# Substitutions in a nanobody against an integrase SAM-like domain protein

The target was an integrase SAM-like N-terminal domain-containing protein from Nitrososphaerota, possibly one domain of it: MINQRSVIIFNHAISSESTKTGYLNELKRFKEFYKIRDYDSLTTIEPKKLNIMIEDYIMSRIGKAERSSLNHSLSALDLFFSMNDITLNFKKIKKTQKQSCRC

The starting binder was a nanobody (VHH): QVQLVESGGGLVQPGGSLRLSCAASGITLDNYLAGWYRQAPGKQRELVARSSIKGVASYADSVKGRFTISRDNDKSTVYLQMNSLKPEDTAVYYCNIIDLGNLNSPVDESWGQGTQVTVSS

The two are predicted to dock like this:
Amino acid sequence: MINQRSVIIFNHAISSESTKTGYLNELKRFKEFYKIRDYDSLTTIEPKKLNIMIEDYIMSRIGKAERSSLNHSLSALDLFFSMNDITLNFKKIKKTQKQSCRC
Amino acid sequence: QVQLVESGGGLVQPGGSLRLSCAASGITLDNYLAGWYRQAPGKQRELVARSSIKGVASYADSVKGRFTISRDNDKSTVYLQMNSLKPEDTAVYYCNIIDLGNLNSPVDESWGQGTQVTVSS
Repeated sequence: MINQRSVIIFNHAISSESTKTGYLNELKRFKEFYKIRDYDSLTTIEPKKLNIMIEDYIMSRIGKAERSSLNHSLSALDLFFSMNDITLNFKKIKKTQKQSCRC
Repeated sequence: QVQLVESGGGLVQPGGSLRLSCAASGITLDNYLAGWYRQAPGKQRELVARSSIKGVASYADSVKGRFTISRDNDKSTVYLQMNSLKPEDTAVYYCNIIDLGNLNSPVDESWGQGTQVTVSS
């Protein structure tokens, strides 16, 4: 059980246990990509830097992960940061991902 | 803090090629986002190419298929191979790196002084 403040707040927004597990796995993948030990530490990063980190993370996975997996990652990150009162520019990140996929 | 030195610019005819280098001193690039930007006179600086910390590249539409960004983390160097150059590619080219490994500080961007690329008949 993850007992960090940021995750407790995040989980309050999720009613489905399967969604909690799936989104938490996405957060774990992001955290480990940057070798960050704690979820609470994610909430202390400057928002401009966070936005760049998420862009880089998504860009690093284009061509290696399916579009649905990337969307799932973005949904989890968007919810986590917004529930922890961190405003990020996901519109820009989603536009970059969409341009890479000419569906 | 990090010094970036660009090289490899110059005058080239349309259709020619140039290879830009950006050497970073005092660091390894393992946790850095790297990019090449350009600015023509009277225009806004624009992103040309970016390399994620895992080496995945993305490009502006205007250069796709002609330019290739790469990096050598052991030599702390970022490259831009520019092929099929056109007069509209004429600009000062800037290397940029962003430290994504230091989580306790604000965004730490480093810029080179720029290298001129001129494509003219």

The site was mostly helical. The binder's CDR2 loop lay against target Phe33, Glu55, Asp56, Met59 and Ser60, while CDR3 covered target Tyr34, Ile36 and several residues from Glu46 to Met53. Numbering is sequential along each chain and follows no antibody scheme. All structures and binding outcomes here were computed, not measured.

## CDR1 and CDR2 along the target helix

Trial 1 made Leu33→Ile in CDR1, and predicted binding was essentially unchanged. Leucine had only grazed target Ile52, Asp56 and Met59. Isoleucine settled against Asp56, but binder Leu100 lost its contact with target Ile52, so the gain and loss may have cancelled. The starting design remained the current lead.

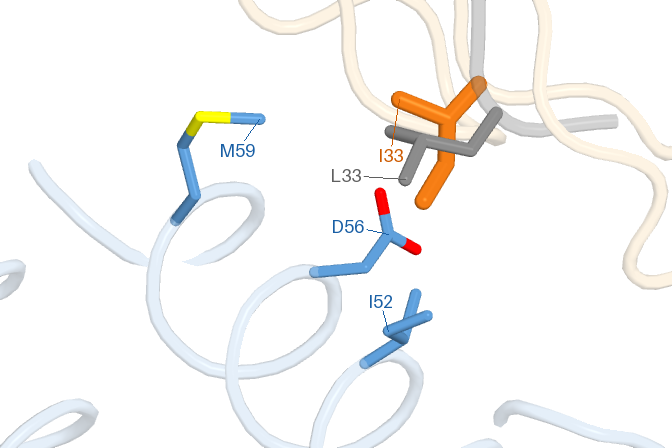
Leu33→Ile, with the old side chain in gray, the new one in orange, and target Ile52, Asp56 and Met59 in blue. Each close-up shows one of several predicted models, with close polar atoms joined by dashes; the text follows the consensus of the predictions, so the two can differ.

In trial 2, Ser52→Met in CDR2 gave a poorer predicted binder and was dropped. Serine had rested against target Met59 and Ser60 and hydrogen-bonded to the latter. The variant could not be placed reliably, leaving its contacts unknown. Methionine has no hydroxyl and may have been too long for a position so near the helix.

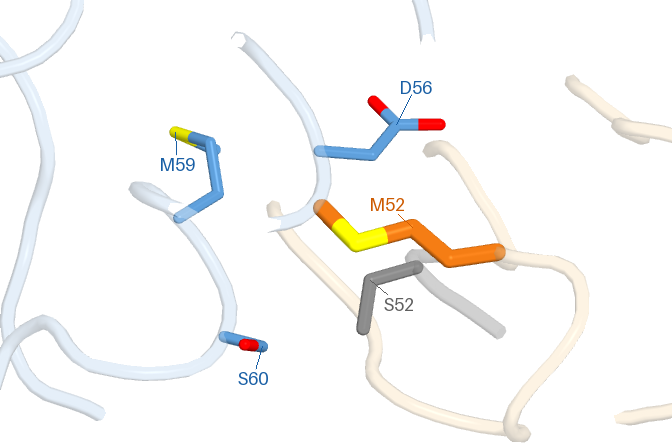
Ser52→Met beside target Asp56, Met59 and Ser60.

Arg50→Asn, the CDR2 substitution of trial 3, was computed to be strongly unfavorable and was discarded. Arginine had formed a salt bridge with target Glu55 while lying against Met59. No trustworthy complex emerged with asparagine, which is short and neutral and presumably could not replace that charge pair.

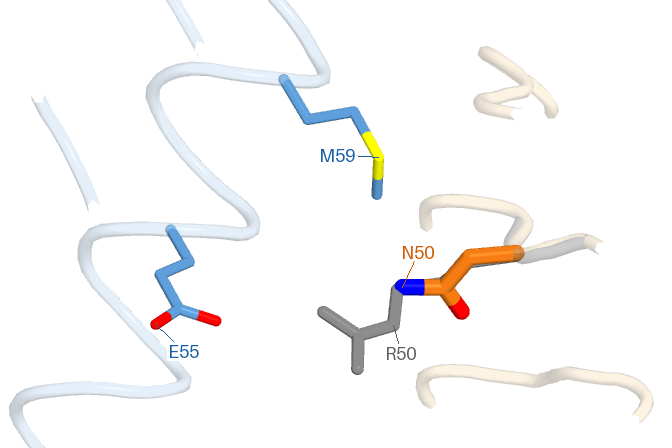
Arg50→Asn, with the variant laid onto the earlier design's pose, near target Glu55 and Met59.

Trial 4 made Leu33→Val, and predicted binding was improved. In place of leucine's glancing contacts, valine packed against target Asp56. Elsewhere, binder Ser105 gained a hydrogen bond to target Lys49, and binder Ser52 stopped packing against target Ser60. Isoleucine had also reached Asp56 without benefit, so that contact alone did not explain the gain; the smaller valine may have let the loops seat better. This variant became the current lead.

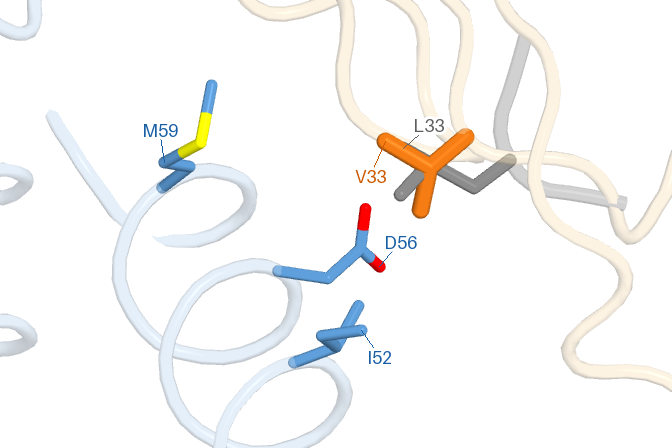
Leu33→Val facing target Ile52, Asp56 and Met59.

With Arg50→Val in trial 5, predicted binding was greatly reduced, and arginine stayed. In the current lead it paired with target Glu55 and touched Met59, although it also lay near the like charge of target Lys92. The valine variant had no dependable binding mode. Any relief from repulsion was apparently outweighed by the loss of charge and reach.

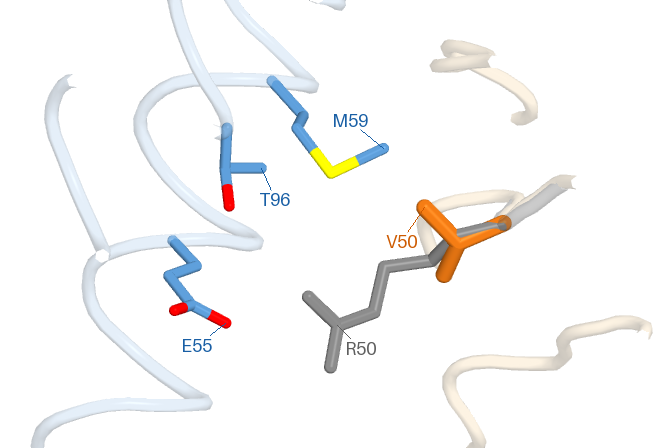
Arg50→Val, superimposed on the earlier design's pose, with target Glu55, Met59 and Thr96.

Trial 6, Ser52→Thr, was inferior by the score and was not kept. Threonine preserved the hydrogen bond to target Ser60 and the contact with Met59, and added packing against Asp56. However, binder Ser58 came away from target Met59 and Ser100. The extra methyl group may have bought a local contact by disturbing the neighboring part of CDR2.

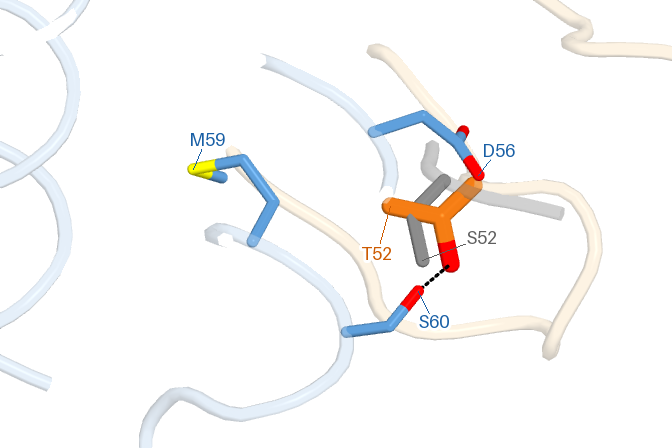
Ser52→Thr next to target Asp56, Met59 and Ser60.

## CDR2 and CDR3 across the helical face and the target's tail

In trial 7, the predicted effect of Ser58→Phe in CDR2 was negative, so serine was retained. It had touched target Met59 and Ser100, whereas phenylalanine touched Met59 and Thr96. The ring offered more nonpolar surface, but a small polar residue may have fitted better beside the target's C-terminal tail.

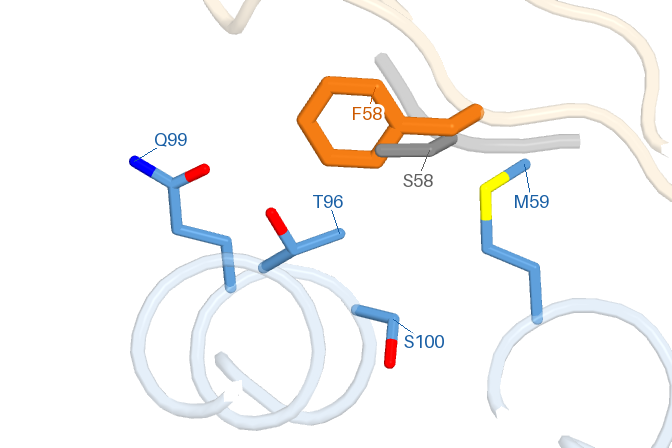
Ser58→Phe among target Met59, Thr96, Gln99 and Ser100.

Trial 8 introduced Ser105→Asp in CDR3 and was about level by the score, leaving the current lead in place. Serine had hydrogen-bonded to target Lys49 through both backbone and side chain. Aspartate kept only the backbone bond and formed no salt bridge, despite its complementary charge. The serine's side-chain bond therefore seemed to contribute little.

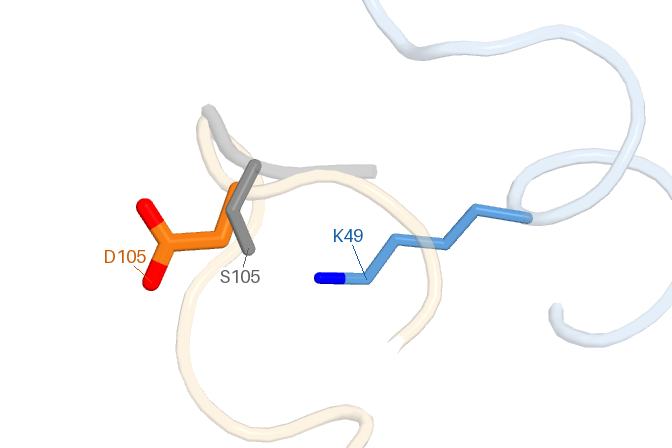
Ser105→Asp beside target Lys49.

Arg50→Lys, in trial 9, produced a better predicted binder. Like arginine, lysine formed the salt bridge with target Glu55, lay against Met59 and sat near Lys92, so the contacts did not explain the difference. Its more compact charged group may simply have suited the space. The current lead now carried Val33 and Lys50.

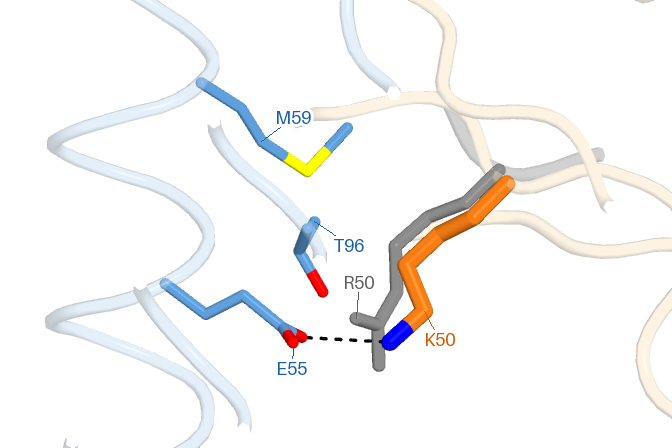
Arg50→Lys with target Glu55, Met59 and Thr96.

Trial 10 made Ile98→Leu in CDR3, which was computed to be unfavorable and was set aside. Both isomers touched target Ile52, but with leucine the binder shifted. Binder Val33 lost target Asp56, binder Val56 lost target Arg102, and binder Lys50 moved away from target Lys92. Moving a side-chain branch apparently altered how the whole interface was seated.

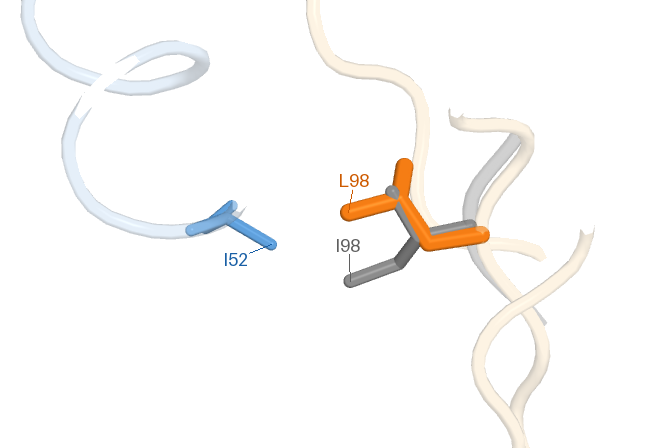
Ile98→Leu against target Ile52.

In trial 11, Ser52→Val gave a much poorer predicted binder and was rejected. Serine had touched target Met59 and hydrogen-bonded to Ser60, while the valine complex was too uncertain to interpret. Valine resembles threonine in shape but lacks its hydroxyl. Together, the variants here suggested that both small size and a hydroxyl mattered.

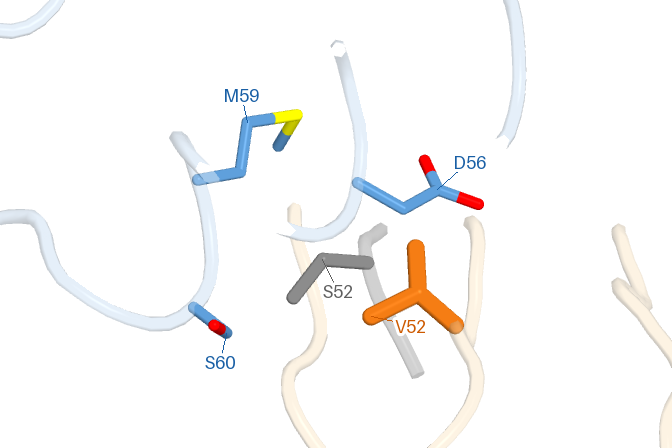
Ser52→Val near target Asp56, Met59 and Ser60.

Predicted binding was effectively unchanged by Tyr59→Lys in trial 12, and tyrosine stayed. Either residue at this CDR2 position made a backbone-to-backbone hydrogen bond with target Gln99. Such a bond needs no particular side chain, which probably explained why so different a residue was tolerated.

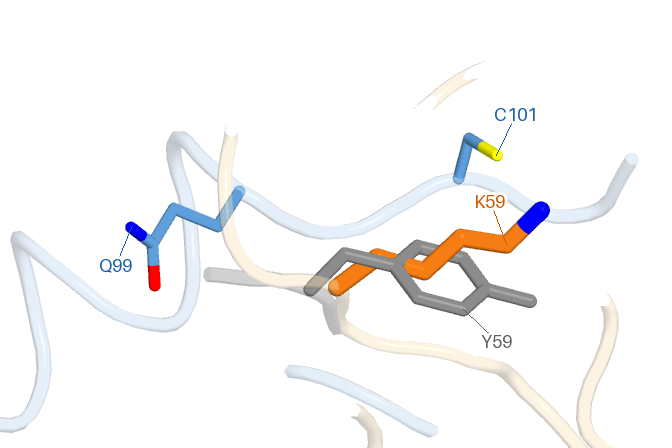
Tyr59→Lys alongside target Gln99 and Cys101.

## CDR2 around target Phe33, Glu55 and Ser60

Trial 13 made Ile53→Glu, and the predicted effect was strongly negative. Isoleucine had packed against target Phe33 and Asp56, with a backbone hydrogen bond to Asp56; glutamate merely brushed Tyr34. The binder moved, so that its Lys50 formed a salt bridge with target Asp56, its Ser52 touched that same residue, and its Leu100 met target Lys49. Binder Val33 lost target Asp56, and Lys50 left target Met59 and Lys92. A carboxylate was probably ill-suited to a spot between an aromatic ring and another acid, and isoleucine was kept.

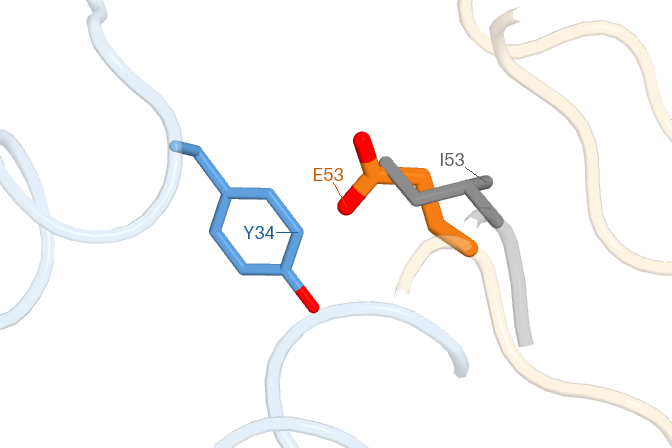
Ile53→Glu near target Tyr34, with the old binder laid onto the new pose.

Lys50→Tyr, in trial 14, was far inferior by the score and was discarded. Lysine had paired with target Glu55 and leaned on Met59, but the tyrosine variant found no credible placement. Since neutral residues both large and small had now fared badly here, positive charge seemed the likely requirement.

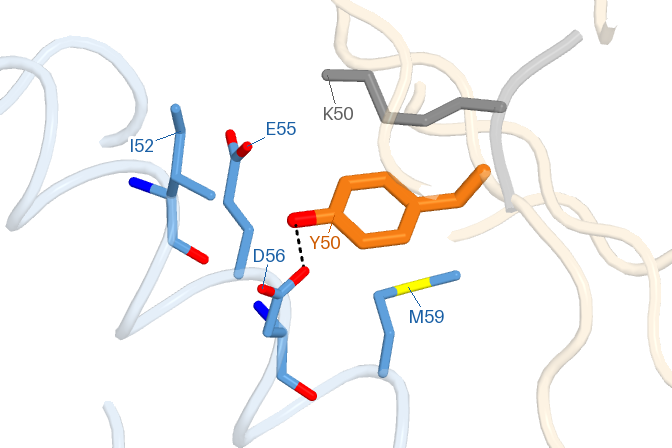
Lys50→Tyr with target Ile52, Glu55, Asp56 and Met59.

In trial 15, Val56→Trp sharply reduced predicted binding, so valine remained. It had fitted against target Met59, Ser60 and Arg102. Tryptophan kept the first two, exchanged Arg102 for target Lys64 and hydrogen-bonded to the Ser60 backbone. The binder's own Lys64 reached target Gln99, and its Lys50 drew away from target Lys92. Yet binder Ser52 lost its hydrogen bond to Ser60, suggesting that the bulky ring displaced an interaction worth more than those it added.

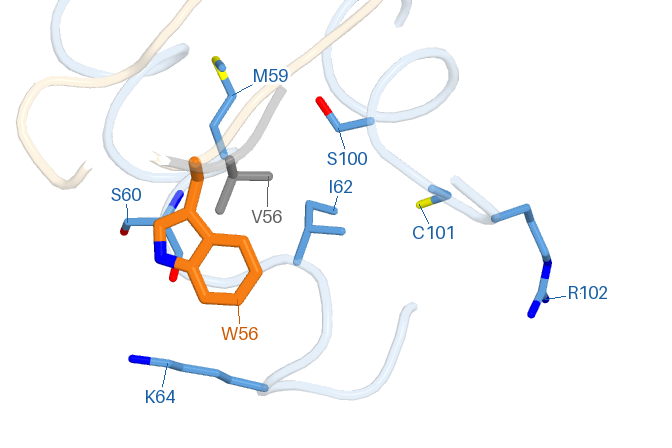
Val56→Trp among target Met59, Ser60, Lys64 and Arg102.

## CDR3 around target Ile36 and Lys49

Trial 16, Val107→Thr, was computed to be roughly neutral and was not carried forward. Valine had made a backbone hydrogen bond to target Glu46 and packed against Lys48, Lys49 and Ile52. Threonine kept that bond and the Lys48 contact, trading the other packing for hydrogen bonds to Glu46 and the Lys49 backbone. Binder Lys64 also met target Gln99. The polar gains may have just balanced the lost packing.

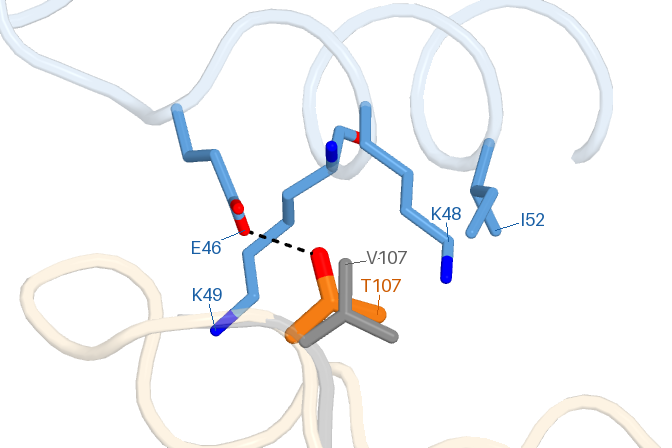
Val107→Thr beside target Glu46, Lys48, Lys49 and Ile52.

Trial 17 made Leu103→Trp, which was computed to be favorable. Leucine had touched target Ile36 and Met53; tryptophan held both and extended to Ser41 and Ile45. Binder Val107 lost its packing against target Lys49 and Ile52, but fuller coverage of this largely hydrophobic patch apparently outweighed that. The substitution joined the current lead.

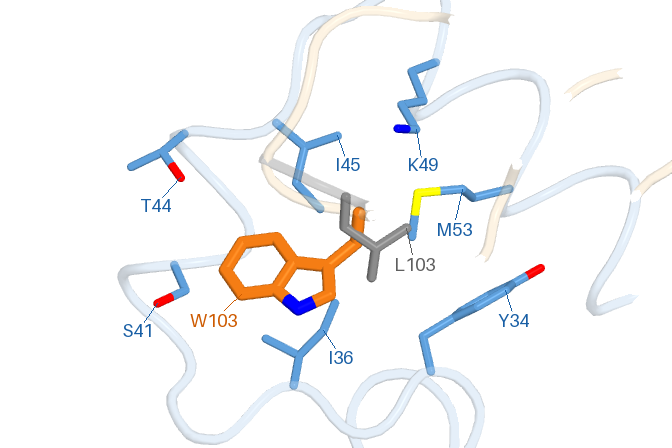
Leu103→Trp among target Ile36, Ser41, Ile45 and Met53.

## The whole interface

The best design combined Leu33→Val, Arg50→Lys and Leu103→Trp. It was a far better predicted binder than the start, and its interface was modelled with confidence.

Its sequence was: QVQLVESGGGLVQPGGSLRLSCAASGITLDNYVAGWYRQAPGKQRELVAKSSIKGVASYADSVKGRFTISRDNDKSTVYLQMNSLKPEDTAVYYCNIIDLGNWNSPVDESWGQGTQVTVSS

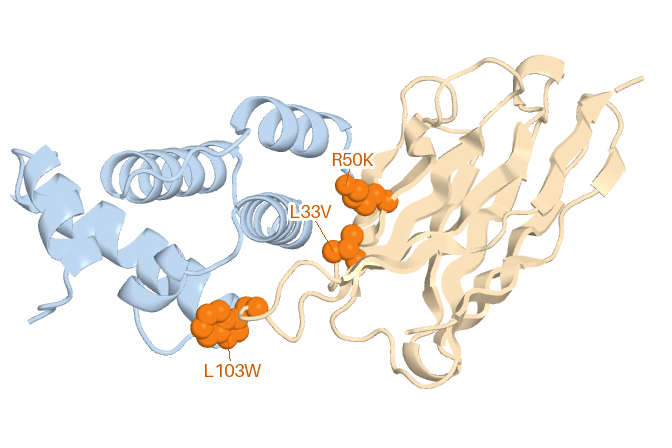
The final complex, with the target in pale blue, the binder in pale orange and the side chains that differ from the start as orange spheres.

The predictions favored a closely fitted CDR2 on the helix bearing target Glu55 to Ser60. Binder position 50 needed a positive charge for Glu55, with lysine ahead of arginine. Position 52 did best as a small serine bonded to target Ser60, and position 53 as a hydrophobic isoleucine against target Phe33. Compact residues were preferred at binder positions 33 and 56 (valine) and 58 (serine).

In CDR3, the predictions favored isoleucine over leucine at position 98 and a large aromatic residue at 103, spanning target Ile36, Ile45 and Met53. Binder positions 105 and 107, like 59 in CDR2, held the target through backbone hydrogen bonds and tolerated the substitutions tried.

The predictions argued against a neutral residue at binder position 50, an acid at 53, anything larger than serine at 52, and bulky rings at 56 or 58. Added bulk paid off over the target's hydrophobic patch, whereas in CDR2 the new contacts apparently did not make up for those they displaced.